Interviewer: The target is a DUF1844 domain-containing protein from the Cyanobacteriota/Melainabacteria group, possibly just one domain of it: MRNDSDTNIAVPIAQDRLQGLEQELLAAETKYGLQSGEAGLALMALVEFLQTRPGNEERIKRLNERIDEIYEIYKAACEE

The starting design is a 79-residue minibinder: SRKEKREEAKKMLRKAGEKNPENGELVERAIDIIETDDYEEFREFLEELEENPSEENPELKFLVSYFFRELIKEEEEEQ

Computed backbone of the complex, before any changes:
Amino acid sequence: MRNDSDTNIAVPIAQDRLQGLEQELLAAETKYGLQSGEAGLALMALVEFLQTRPGNEERIKRLNERIDEIYEIYKAACEE
Amino acid sequence: SRKEKREEAKKMLRKAGEKNPENGELVERAIDIIETDDYEEFREFLEELEENPSEENPELKFLVSYFFRELIKEEEEEQ
Repeated sequence: MRNDSDTNIAVPIAQDRLQGLEQELLAAETKYGLQSGEAGLALMALVEFLQTRPGNEERIKRLNERIDEIYEIYKAACEE
Repeated sequence: SRKEKREEAKKMLRKAGEKNPENGELVERAIDIIETDDYEEFREFLEELEENPSEENPELKFLVSYFFRELIKEEEEEQ
């Protein structure tokens, strides 16, 4: 009979993973800037995790928009 | 178009390699993978980059990851 025990343990582990990803994103934003490559990588990791869970479609959309903005900055710099 | 995205990817990767010549081999590998359009090689290369969190070249790692995500999106739209 492991379902209730395993379920309770798994919920805190999943919340820890999400919190860690959010903290890494904040750290990258603070140290390197909101539109830095480092922030972009942290955004991608967060999106990848959120895609494994239902109910985050609008958040994923906004995060993907930020990723595209970072790409456009690199693209603009390349075209100079 | 897929051809235009591939040429854009190569241009941007070469520019990133000029900024950090020590990553030249990684840049050439990324370009070769883009030319072959091999999803398994792309995924393996991304896993290698992620296992070695390189603070030395966030632009290279970001661009490779971004273009792999674009390739996956195009395949899903073709279905």

How does it sit?

Designer: Its first and fourth helices lie against a mostly helical patch of the target. From helix 4, F62 nestles among target G40, L41, M44, I67, I70, Y71 and Y74, while Y66 rests on M44, I67 and Y71 and hydrogen-bonds to D68. From helix 1, M12 covers target Y71, Y74, K75 and C78, and E8 forms a hydrogen bond to Y71 and a salt bridge with K75. All the structures and binding effects here are computed rather than measured, so they may be mistaken.

Interviewer: Does the A9V variant bind the target less or more avidly than the starting design?

Designer: More avidly, by prediction, and it becomes the current lead. In helix 1, A9 has no lasting contact with the target, whereas valine reaches target Y71, as binder K5 now does too. The larger, branched side chain probably fills space beside the aromatic ring.

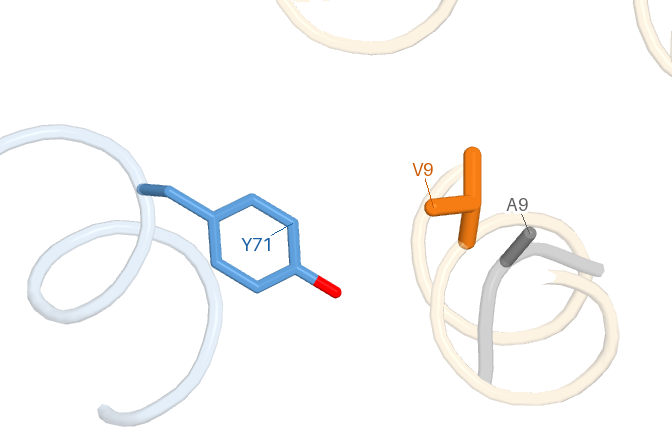
A9V beside target Y71, with the old side chain in gray, the new one in orange and target residues in blue. In every panel, a dashed line is a polar contact in that particular model; the text counts only contacts that most of the models share.

Interviewer: I'm thinking about K11Y+M12Q+Y66M. Worth it?

Designer: Probably not; binding is predicted to fall sharply. Binder positions 11 and 12 leave their packing sites: tyrosine gives up target C78 and only grazes E79, and glutamine trades methionine's broad nonpolar contact for a hydrogen bond to E79. M66 keeps target M44, I67 and Y71 but cannot make tyrosine's hydrogen bond to D68. The pose shifts, and binder K5 and E8 lose Y71. Lost packing is a plausible cause, though no single edit can be blamed.

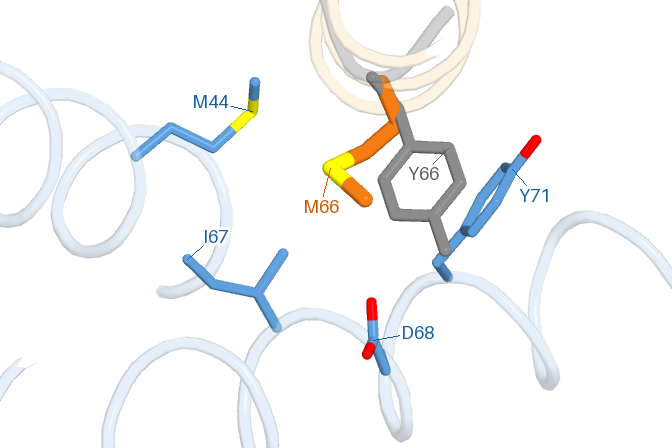
Y66M with target M44, I67, D68 and Y71.

Interviewer: What's the verdict on K5L+L49A+E55P?

Designer: Favourable: predicted binding improves, and this becomes the current lead. The contacts don't explain it. L5 only brushes target Y71, which lysine lay against, and positions 49 and 55 have no steady target contact before or after. Proline near the start of helix 4 might steady the binder's own shape, but that is a guess.

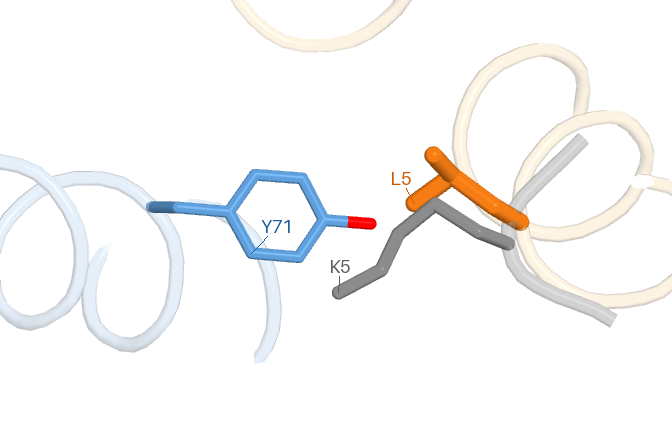
K5L near target Y71.

Interviewer: Does E59R+L63M+R69Q bind less or more avidly than the current lead?

Designer: Less avidly, in the prediction. All three sit in helix 4. R59 still lies against target Y74, but M63 loses leucine's contacts with Y71 and Y74. Q69 retains a hydrogen bond to target N64 while giving up arginine's packing on I67 and salt bridge with D68, which needs a positive charge. Binder K11 also slips off C78. Any of these losses could contribute.

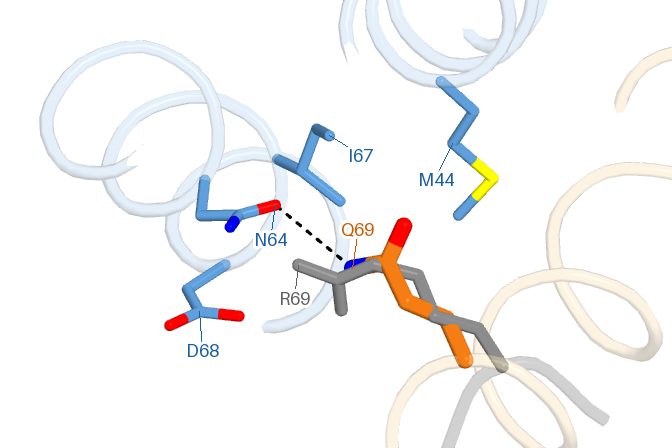
R69Q with target M44, N64, I67 and D68.

Interviewer: Would K11E be worth making?

Designer: Not for binding; little change is expected, so the lead stays. In helix 1, lysine leans on target C78 and glutamate hardly reaches it. Since even a charge reversal is tolerated, this edge contact seems to contribute little.

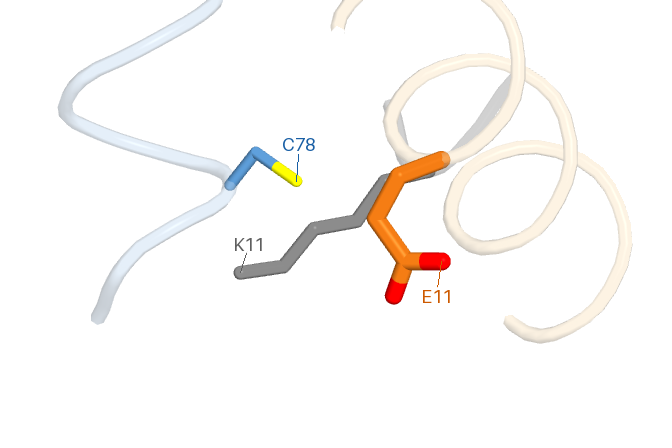
K11E near target C78.

Interviewer: And the verdict on E59V?

Designer: Unfavourable, with weaker predicted binding. Valine contacts target Y74 just as glutamate does, but binder L63, a helical turn away, loses that ring. A side chain branched so close to the backbone may disturb the helix or the way Y74 sits against it.

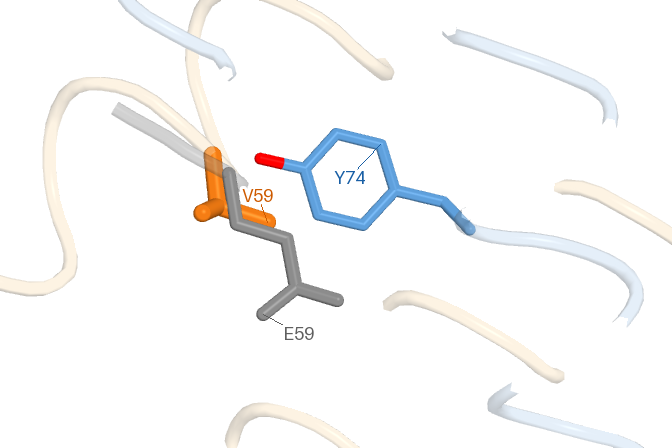
E59V against target Y74.

Interviewer: Does E8N bind less or more avidly than the current lead?

Designer: About equally, as modelled, so it isn't kept. The shorter, neutral asparagine loses the hydrogen bond to target Y71 and the salt bridge with K75, and only skims both residues. Binder V9 also loses its contact with Y71. Perhaps these polar bonds add little because water competes for them.

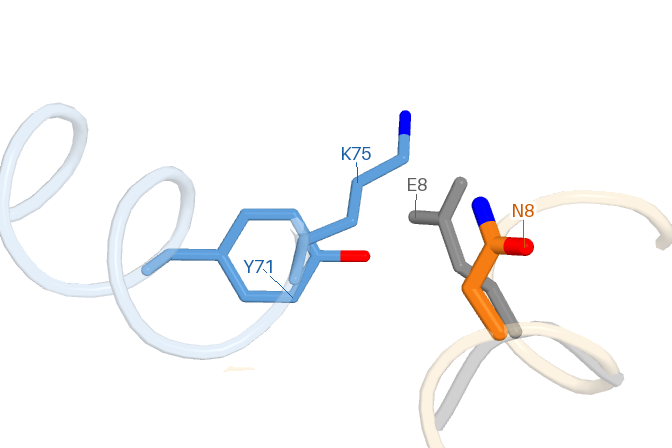
E8N with target Y71 and K75.

Interviewer: What about E8D? Worth it?

Designer: Not for binding, which is expected to stay about the same. Aspartate preserves the salt bridge with target K75 but, being shorter, loses the packing against it and the hydrogen bond to Y71. E8 stays, although neither its length nor its charge looks essential.

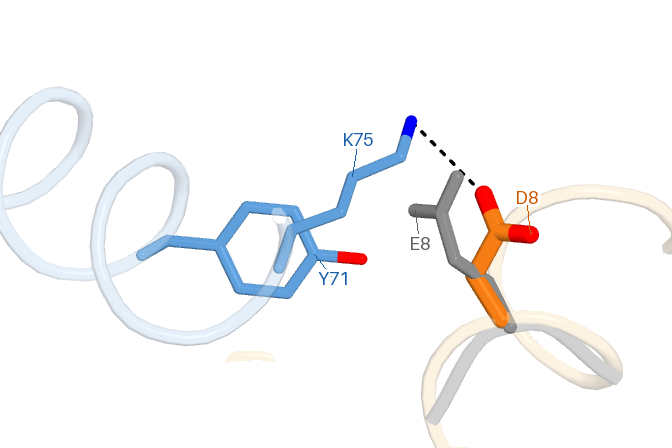
E8D with target Y71 and K75.

Interviewer: What's the verdict on E8K+P58V+F62M?

Designer: Unfavourable, with much weaker binding predicted. K8 puts a positive charge near target K75 in place of a salt bridge. V58 touches target G37 and E38, as proline does. M62 keeps G40, M44, I70 and Y74 but loses L41, I67 and Y71, and binder V9, K11 and L63 also shed contacts. A flexible methionine probably fills this hollow less well than a flat ring, though the charge repulsion may share the blame.

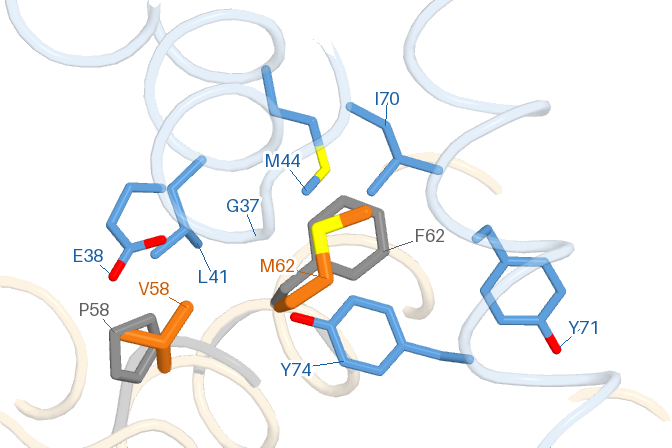
F62M and P58V with target G37, E38, L41, M44, I70, Y71 and Y74.

Interviewer: Does L5W+F62Y+Y66I bind less or more avidly than the current lead?

Designer: Far less avidly, by prediction. W5 gains packing against target Y71. Y62 keeps most of phenylalanine's contacts and hydrogen-bonds to the target backbone at I67 and Y71, but no longer packs against I67. I66 loses both I67 and the hydrogen bond to D68, and binder L63 loses Y71. Burying a hydroxyl in a nonpolar hollow may be costly, as may shrinking position 66; this variant can't separate the effects.

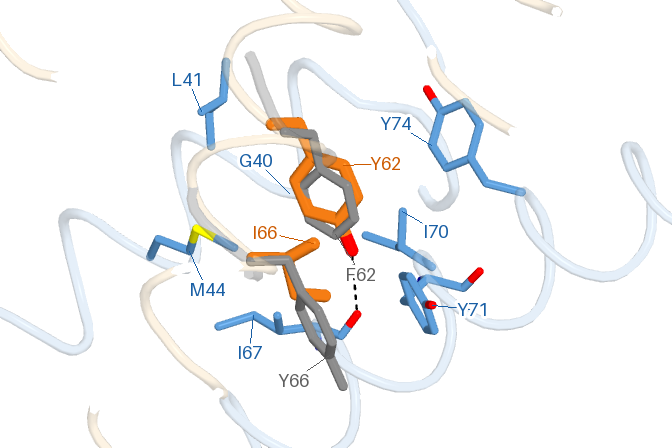
F62Y and Y66I with target G40, L41, M44, I67, I70, Y71 and Y74.

Interviewer: Suppose we make F62H+L63F+S65E. Worth it?

Designer: Probably not; predicted binding drops steeply. The complex has no reliable pose, so I can't describe new contacts. In the lead, F62 fills the central hollow, L63 meets target Y71 and Y74, and S65 touches M44. A more polar ring, a bulkier neighbour and a charge beside methionine could each upset that snug, nonpolar fit.

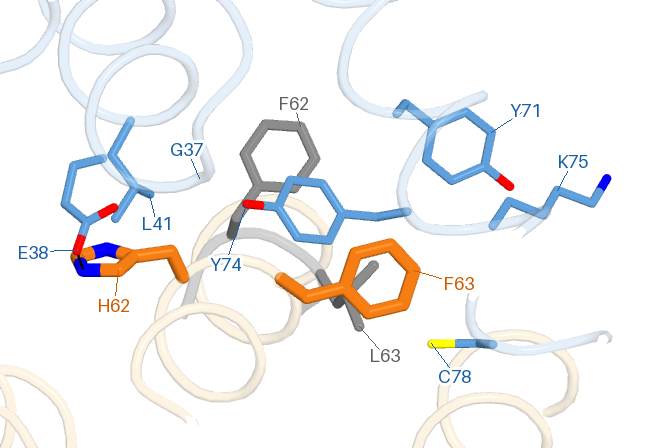
F62H and L63F with target G37, E38, L41, Y71, Y74, K75 and C78.

Interviewer: What's the verdict on E40P+P58A+S65A?

Designer: Favourable: modelled binding improves, and this is now the current lead. A58 keeps proline's contact with target E38 but lets go of G37. A65 sits against target M44 as serine did, and its methyl group may suit that nonpolar neighbour and the helix better. Position 40, in binder helix 3, has no steady target contact either way, yet nearby binder R43 gains a salt bridge with target E48. The credit belongs to the set.

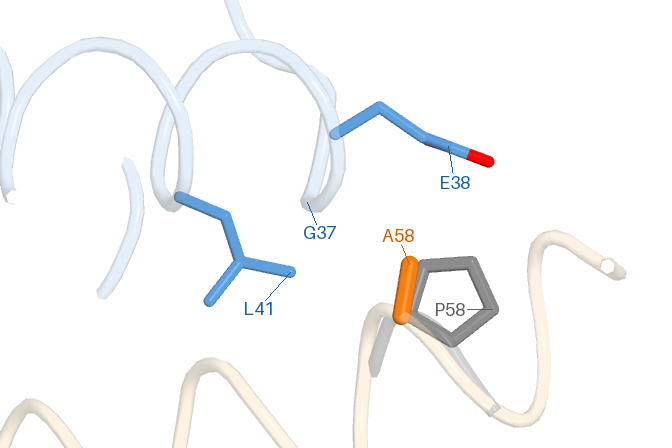
P58A with target G37, E38 and L41.

Interviewer: Does A58K+E59M+E70R bind less or more avidly than that?

Designer: Less avidly, according to the prediction. K58 adds target L41 to its contact with E38, and M59 stays on Y74. E70R removes a negative charge near target D68, but the arginine finds no steady partner. Meanwhile, binder R43 loses its salt bridge with E48. That loss, or replacing E59, may outweigh the apparent gains.

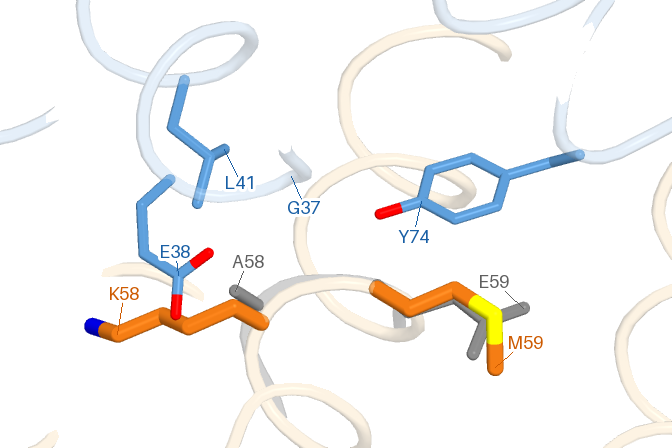
A58K and E59M with target G37, E38, L41 and Y74.

Interviewer: Is A58S worth making?

Designer: Not for binding; no real change is expected, and alanine stays. Serine keeps the contact with target E38 and adds a hydrogen bond to it. At the rim of the interface, that bond probably just replaces one to water.

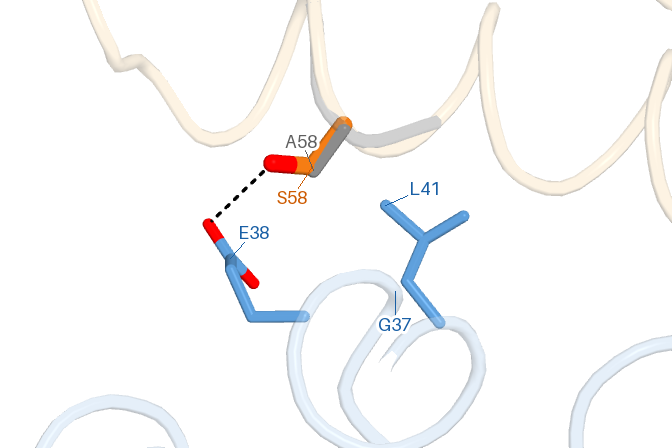
A58S with target G37, E38 and L41.

Interviewer: Your verdict on L5A+R43M+P55A?

Designer: Unfavourable, as predicted binding weakens. A5 loses leucine's faint touch on target Y71, and position 55 grazes target E38 with either side chain. The clearest change is that uncharged M43 cannot pair with target E48. This suggests the salt bridge helps, although losing proline's rigidity could matter too.

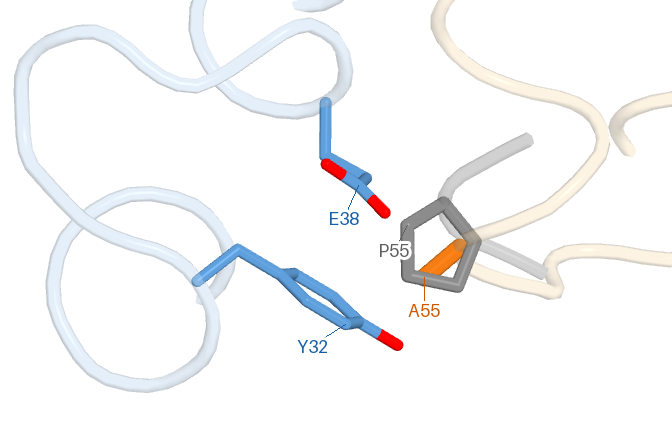
P55A with target Y32 and E38.

Interviewer: Does M12I+E59R+R69S bind less or more avidly than the current lead?

Designer: Far less avidly, as computed. I12 retains methionine's contacts with target Y71, Y74, K75 and C78, and R59 remains on Y74. Serine at 69, however, only brushes target M44. It loses arginine's hydrogen bonds to the side chain and backbone of N64, its packing against N64 and I67, and its salt bridge with D68. That is the likeliest cause, but the other edits may add to it.

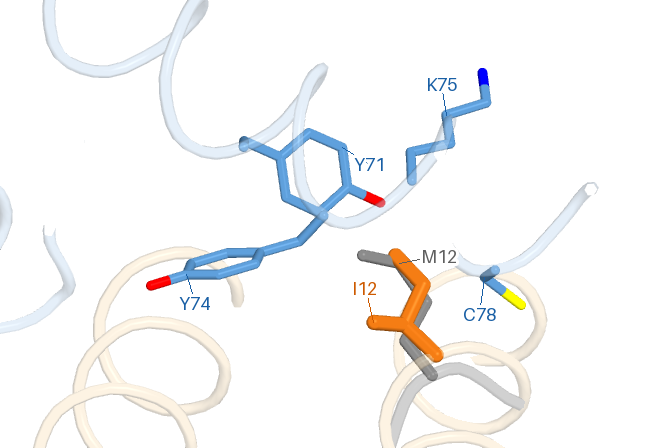
M12I with target Y71, Y74, K75 and C78.

Interviewer: I'm considering K11E+E50L+A65G. Worth it?

Designer: Probably not; binding is predicted to fall. E11 again hardly reaches target C78, and loop position 50 has no steady target contact before or after. G65 nearly loses target M44, and binder Y66 comes off it too. K11E alone made little difference in an earlier lead, so I suspect the glycine, which removes a methyl group and tends to loosen helices.

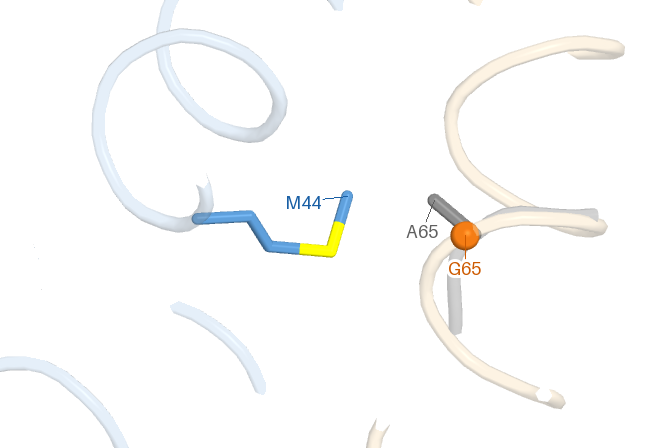
A65G beside target M44.

Interviewer: Which design comes out best overall?

Designer: The one carrying K5L+A9V+E40P+L49A+E55P+P58A+S65A. It has a confidently modelled interface and is predicted to bind far better than the start.

Its sequence is: SRKELREEVKKMLRKAGEKNPENGELVERAIDIIETDDYPEFREFLEEAEENPSPENAELKFLVAYFFRELIKEEEEEQ

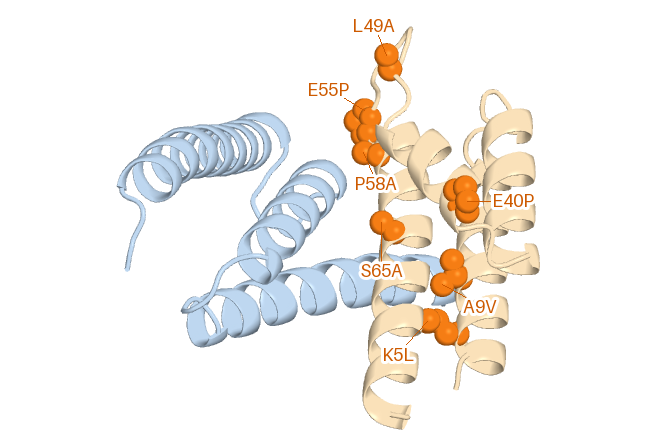
The whole final complex, with the target in pale blue, the binder in pale orange and side chains that differ from the start as orange spheres.

Interviewer: So what does this target want from a binder?

Designer: The predictions favor a close nonpolar fit around target M44, I67, Y71 and Y74. On the binder, that means phenylalanine at 62, tyrosine at 66 reaching target D68, leucine at 63, methionine at 12, valine at 9 and a small alanine at 65. Around that core, they favor arginine at 69 for target N64 and D68, arginine at 43 for target E48, and keeping glutamate at 59 beside target Y74. Binder positions 8, 11 and 58 tolerate the polar swaps made singly.

They argue against valine at 59 and, less certainly because those edits come in groups, against replacing the rings at 62 and 66, shortening R69, putting glycine or a charge at 65, or facing target K75 with another positive charge. An added hydrogen bond at the rim is not enough by itself to improve predicted binding.